Mutations in a minibinder against a Myxococcaceae helix-turn-helix protein

The binder covers a target surface made of a short helix, neighbouring loops and strands, and a nearby stretch rich in lysine and arginine. The target is a helix-turn-helix domain-containing protein from Myxococcaceae, possibly one domain of a larger chain, and the binder is a helical minibinder of 93 residues. All structures and effects on binding come from prediction, not laboratory measurement.

Target sequence: MSNENQDAGPANETGPKDERKRAKRTPVPRSELPADVWLVEHVAKFAGKSDGWVYSLVAAGEIPFTKRGGALYFDPETIARWLVGKPVAVTPPKGRGH

Starting binder sequence: QAEQLREFIEIFKDMAEYMGDNPENPDDFLEDLKDIVKVASKYLNPKQQKQLARVYKKLLKKFNKLRKGGLTKKDFVEIYKEFLKALERILNQ

Each mutant is built on, and compared with, the best design so far, called the current lead.

The first mutant carries D14M, in helix 1 of the binder. Asp14 has no assignable contacts, because the starting design has no reliable docked position. When introduced into this binder, D14M is predicted to improve binding greatly. The complex becomes well defined, with Met14 resting on target Ala71 and Leu72. A flexible, nonpolar side chain probably suits this hydrophobic strand surface, where a carboxylate would be costly to bury. This mutant becomes the current lead.

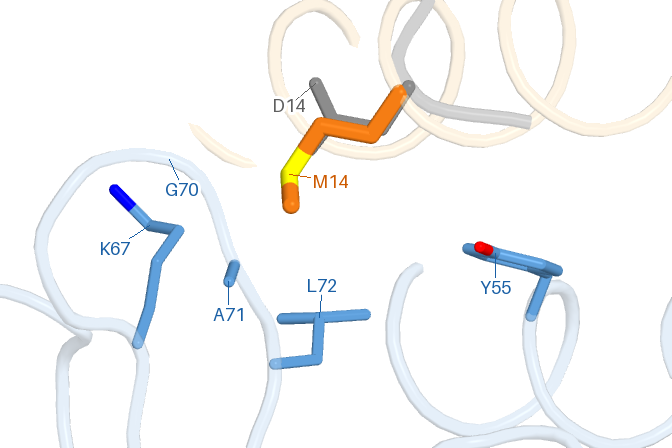
D14M is shown with target Tyr55, Lys67, Gly70, Ala71 and Leu72, with the old side chain gray, the new one orange and the target's residues blue. In every panel, a dashed line is a polar contact in that particular model; the discussion ignores those that don't recur across predictions.

The binder is next altered by D27E and I36M, both in helix 2, where Asp27 lies against target Lys21 and Ile36 against target Ser56. Its predicted grip is thereby loosened severely, and the model no longer places it with confidence. Both new side chains are longer and more flexible, which may spoil a close fit, but their effects cannot be separated. Neither is kept.

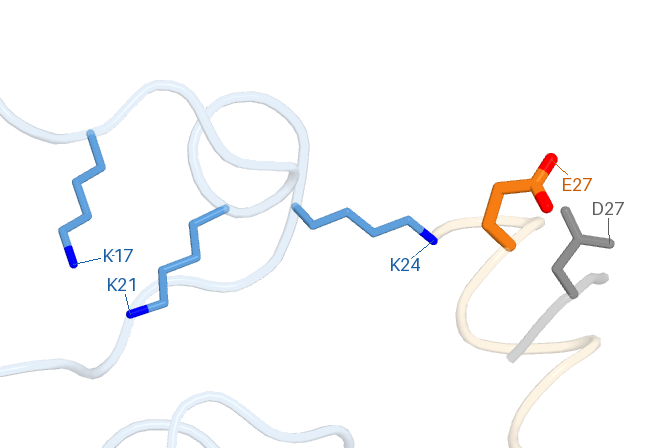
D27E is shown with target Lys17, Lys21 and Lys24.

Binder Glu82, in helix 4, has no lasting contact with the target. If E82Q is made, predicted binding stays about the same. Gln82 is equally uninvolved, so the charge here appears to matter little. A salt bridge appears elsewhere, between binder Glu7 and target Lys67, without evident benefit. The current lead is unchanged.

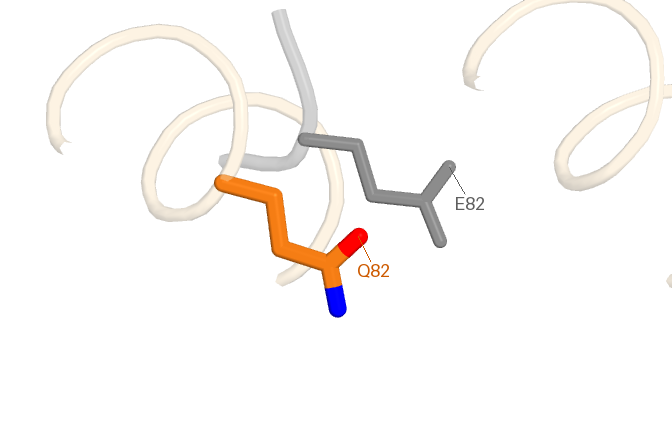
E82Q is shown, with no target residue close enough to be drawn.

D28E lengthens a helix 2 residue that forms a salt bridge with target Arg25 and sits against target Ser50. Following this mutation, the target is expected to be bound less well than by the current lead. Glu28 keeps the bridge and leans on Arg25, but leaves Ser50, and the binder shifts. Its Phe12 gains target Tyr55 and Ala59, while its Ile11, Glu24 and Ile36 lose their contacts with Ala59, Gly52 and Ser56, respectively. The extra methylene probably preserves the charge pair at the expense of the wider fit. Asp28 stays.

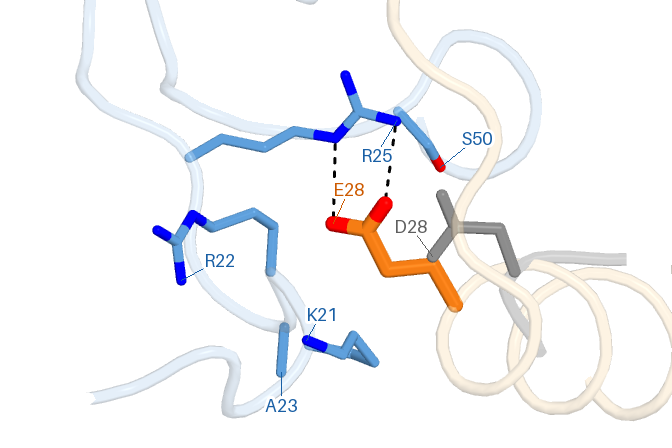
D28E is shown with target Lys21, Arg22, Ala23, Arg25 and Ser50.

The next mutant combines M19P, at a helix 1 residue resting on target Asp51, with D27N, at the residue beside target Lys21. Together, they are predicted to impair binding. Pro19 makes no stable contact, and Asn27 only grazes target Arg20 and Arg22. The binder moves, gaining contacts through Phe12 and Met15 but losing those to target Ala71, Gly52's backbone and Ser56. Proline may distort the helix, and asparagine removes a negative charge near basic residues. Either could be responsible, and both are discarded.

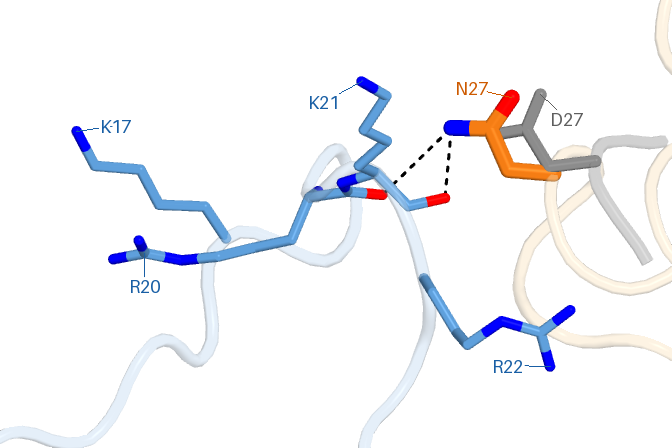
D27N is shown with target Lys17, Arg20, Lys21 and Arg22.

The binder is then altered by V39Y, in helix 2, where Val39 nestles against target Ala59 and Ala60. Its modelled grip is thereby loosened. Tyr39 reaches only Ala60, binder Ile36 loses target Ser56, and binder Glu24 comes close to the like-charged target Asp51. The ring seems too large for a spot where the helices approach closely. Val39 is retained.

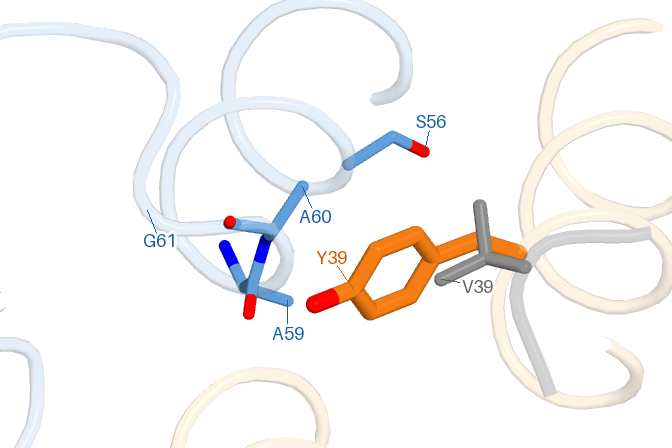
V39Y is shown with target Ser56, Ala59, Ala60 and Gly61.

Binder Glu7, early in helix 1, only brushes target Phe65 and Lys94. If E7I is made, predicted binding goes down. Ile7 settles against target Lys94 and Gly95, and the binder changes position. Added packing near the target's probably flexible tail may not repay the loss of an acid among lysines. The mutation is dropped.

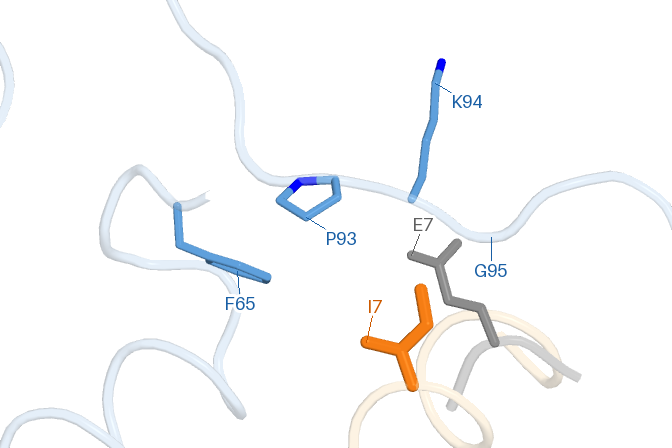
E7I is shown with target Phe65, Pro93, Lys94 and Gly95.

E24P replaces a binder loop residue that hydrogen-bonds to the backbone of target Gly52. Following this mutation, the target is expected to be bound more weakly than by the current lead. Pro24 has no persistent contact, and although binder Met15 gains Gly52, Ile36 again loses Ser56. The cause could be the missing hydrogen bond or the constraint that proline places on the loop. Glu24 remains.

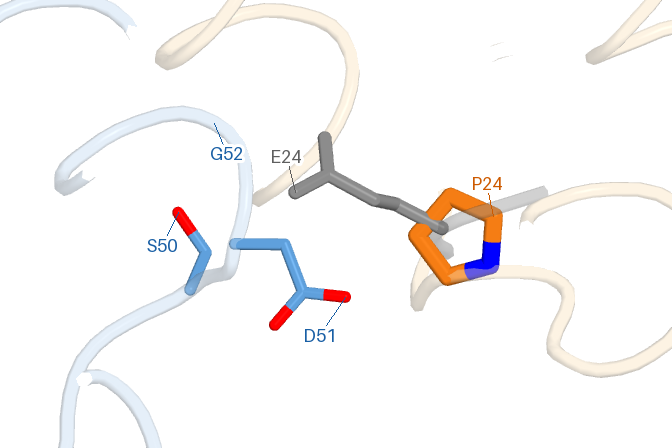
E24P is shown with target Ser50, Asp51 and Gly52.

Binder Tyr18, in helix 1, hydrogen-bonds to target Asp51 and lies against both Asp51 and Tyr55. When introduced into this binder, Y18L is predicted to impair binding severely. No dependable arrangement of the complex remains. Leucine offers neither a hydrogen-bonding side chain nor a flat ring, which suggests that hydrophobicity alone is insufficient here. It is not adopted.

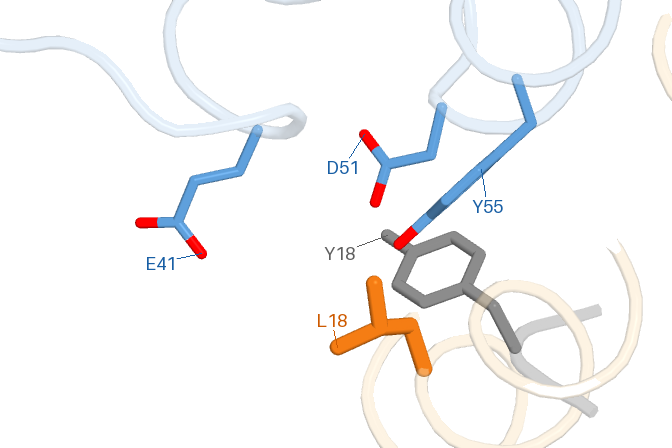
Y18L is shown with target Glu41, Asp51 and Tyr55.

The binder is next altered by G20A and D21K, at the end of helix 1, where neither original residue regularly touches the target. Its predicted grip is thereby tightened. Ala20 and Lys21 also stay clear of the target, so contacts do not explain the gain. Alanine favors a helix more than glycine does, and lysine suits a helix's C-terminal end better than aspartate, so the pair may stabilize the binder itself. Neither can be credited alone, and both enter the current lead.

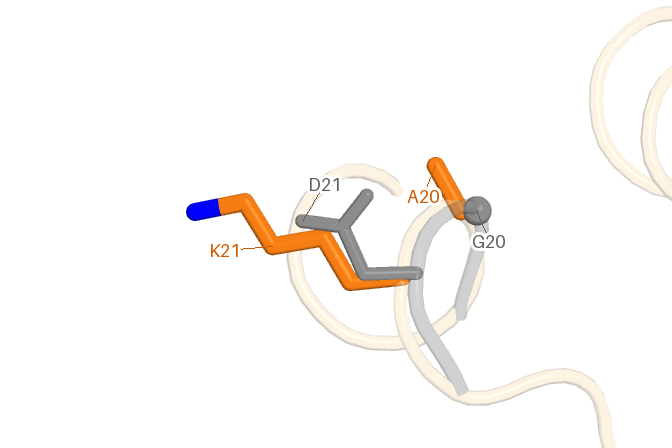
G20A and D21K are shown with the old binder laid onto the new pose, and no target residue is close enough to be drawn.

Binder Asp27 still lies against target Lys21. If D27W is made, predicted binding goes down sharply. Trp27 finds no stable partner, the binder shifts, and its Glu24 loses the hydrogen bond to target Gly52. A small acid probably suits this basic region better than a bulky ring. The earlier glutamate and asparagine mutants are compatible with that reading, although each carried a second mutation. Asp27 is kept.

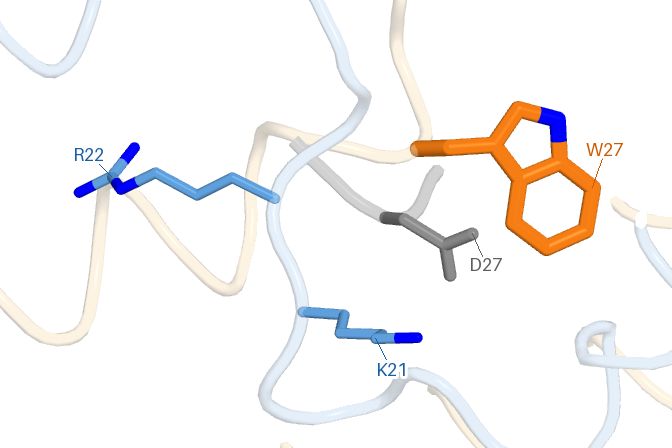
D27W is shown with target Lys21 and Arg22.

V39Y is now made in the updated lead, where Val39 still contacts target Ala59 and Ala60. Following this mutation, the target is expected to be bound less well than by the current lead. Tyr39 lies on Ser56 and Ala60, the binder moves, and its Ile36 loses Ser56. The loss of the Ala59 and Ile36 contacts in both backgrounds supports crowding as the explanation. Valine again stays.

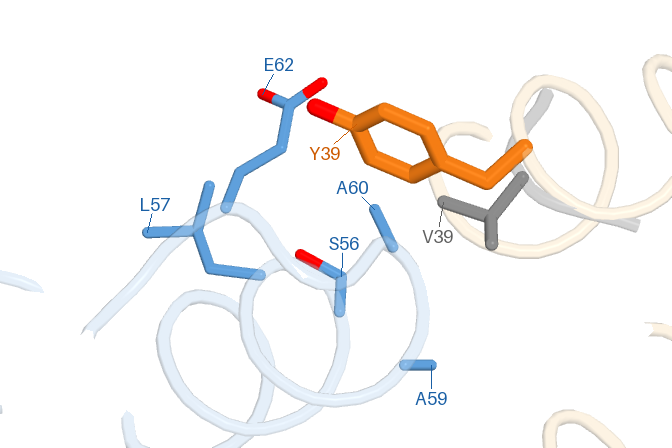
V39Y is shown with target Ser56, Leu57, Ala59, Ala60 and Glu62.

Another mutant pairs M14I with M19H in helix 1, where Met14 covers target Ala71 and Leu72 and Met19 rests on target Asp51. When introduced together, they are predicted to impair binding greatly, leaving the binder's position uncertain. Branched isoleucine may lack methionine's reach, and histidine may fit poorly at position 19, but this mutant cannot distinguish the two. Both methionines are retained.

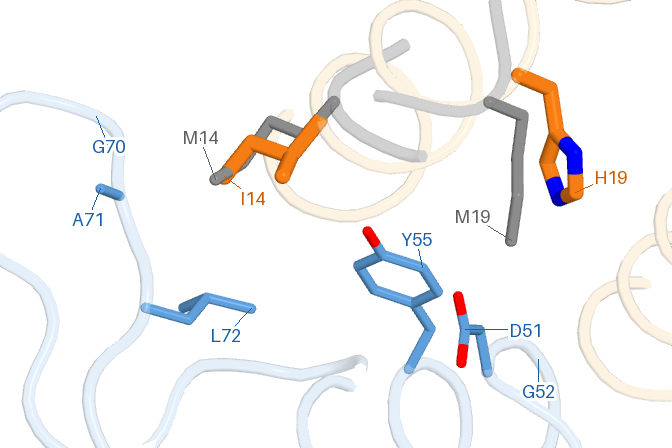
M14I and M19H are shown with target Asp51, Gly52, Tyr55, Gly70, Ala71 and Leu72.

The binder is then altered by Y18H, at the tyrosine that hydrogen-bonds to target Asp51 and packs against Asp51 and Tyr55. Its modelled grip is thereby tightened. His18 preserves these interactions with a smaller ring. Binder Met14 exchanges target Ala71 for Lys67, and Glu24 gives up its hydrogen bond to Gly52, which therefore appears dispensable. Considered with the leucine mutant, this suggests that position 18 needs a ring able to donate a hydrogen bond, and that the more compact one fits better. Y18H joins the current lead.

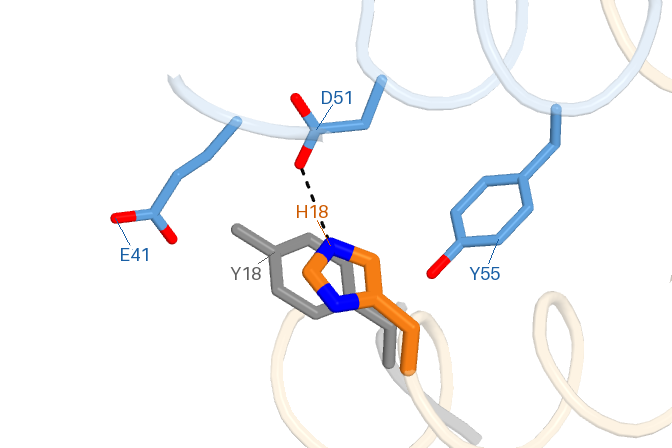
Y18H is shown with target Glu41, Asp51 and Tyr55.

M19H is next tested alone, replacing the methionine that rests on target Asp51. With this mutation, predicted binding goes down steeply. His19 merely skims target Gly52. Binder Glu10 and Met14 both lose target Lys67, and binder Tyr43 loses its hydrogen bond to the Ala59 backbone. Methionine's flexible chain probably helps seat helix 1 in a way that a rigid ring cannot. M19H could thus account for the earlier paired result, leaving the effect of M14I unknown. Met19 stays.

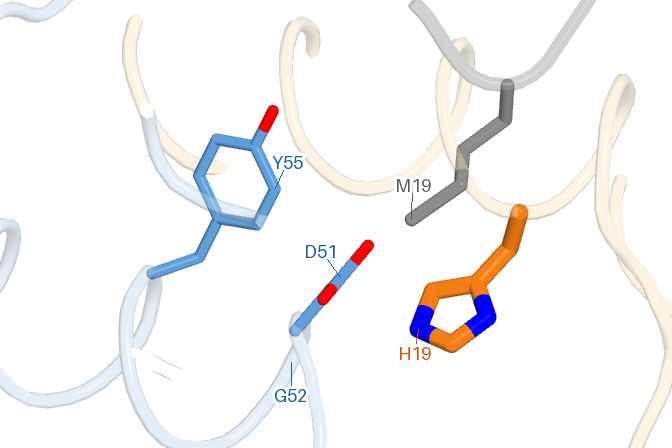
M19H is shown with target Asp51, Gly52 and Tyr55.

M15F changes a helix 1 residue that lies against target Tyr55. Following this mutation, the target is expected to be bound more weakly than by the current lead. Phe15 touches both Tyr55 and Gly52, and binder Glu24 regains its hydrogen bond to Gly52. These added contacts do not explain the decline, though the stiff ring may fit less comfortably than methionine. The mutation is not carried forward.

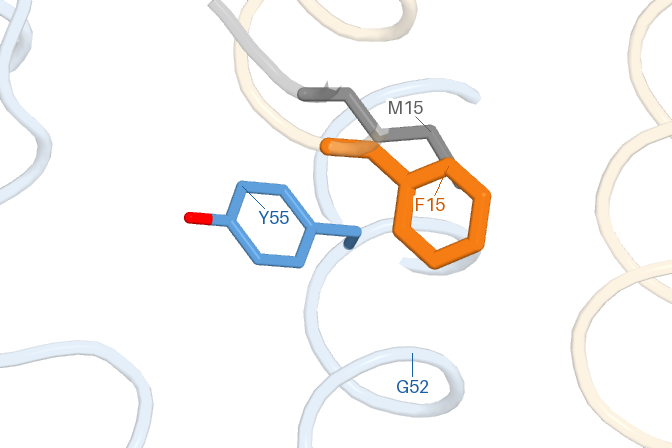
M15F is shown with target Gly52 and Tyr55.

E24D is combined with K42G. In the binder's loop, Glu24 now only grazes target Ser50 and Gly52, while Lys42 in helix 2 forms a salt bridge with target Glu62. When introduced together, the mutations are predicted to impair binding. Asp24 forms a salt bridge with target Arg25, but Gly42 makes no lasting contact. Losing the Glu62 bridge and placing glycine in a helix may outweigh the new pairing, although neither mutation is isolated. Both are set aside.

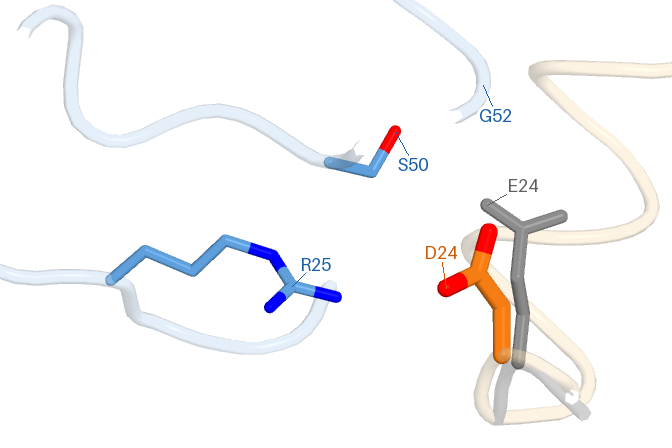
E24D is shown with target Arg25, Ser50 and Gly52, with the old binder laid onto the new pose.

The best design overall carries D14M, Y18H, G20A and D21K. It is predicted to bind far better than the starting design, through a confidently modelled interface.

Final binder sequence: QAEQLREFIEIFKMMAEHMAKNPENPDDFLEDLKDIVKVASKYLNPKQQKQLARVYKKLLKKFNKLRKGGLTKKDFVEIYKEFLKALERILNQ

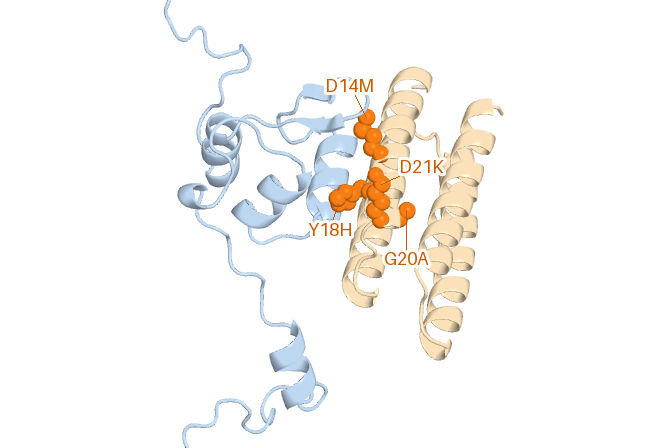
The whole final complex is shown, with the target pale blue, the binder pale orange and side chains that differ from the start as orange spheres.

For this target, the predictions favor a binder whose first two helices carry the interface. In helix 1, they favor methionine at position 14 against target Lys67, Gly70 and Leu72, at position 15 against Tyr55, and at position 19 against Asp51. Position 18 does best with a compact hydrogen-bonding ring that engages Asp51 and Tyr55. Binder Phe8 and Ile11, which were not varied, add nonpolar cover over target Ala59, with Ile11 also reaching Val58.

In helix 2, the favored design places compact aliphatic residues against the target helix, with Ile36 on Ser56 and Val39 on Ala59 and Ala60. Polar contacts surround this core: binder Glu10, Asp28 and Lys42 pair with target Lys67, Arg25 and Glu62, respectively, while binder Asp32 hydrogen-bonds to Ser50 and Tyr43 to the Ala59 backbone. Of these polar positions, only 28 was varied alone, and it prefers the shorter acid. The predictions also favor keeping Asp27, although it is not among the final contacts, and the helix-friendly pair at positions 20 and 21.

They argue against aspartate at position 14, leucine at 18, rings at 15, 19, 27 and 39, isoleucine at 7 and proline at 24. Extra contacts alone are a poor guide, since several mutants gain them while their predicted binding falls.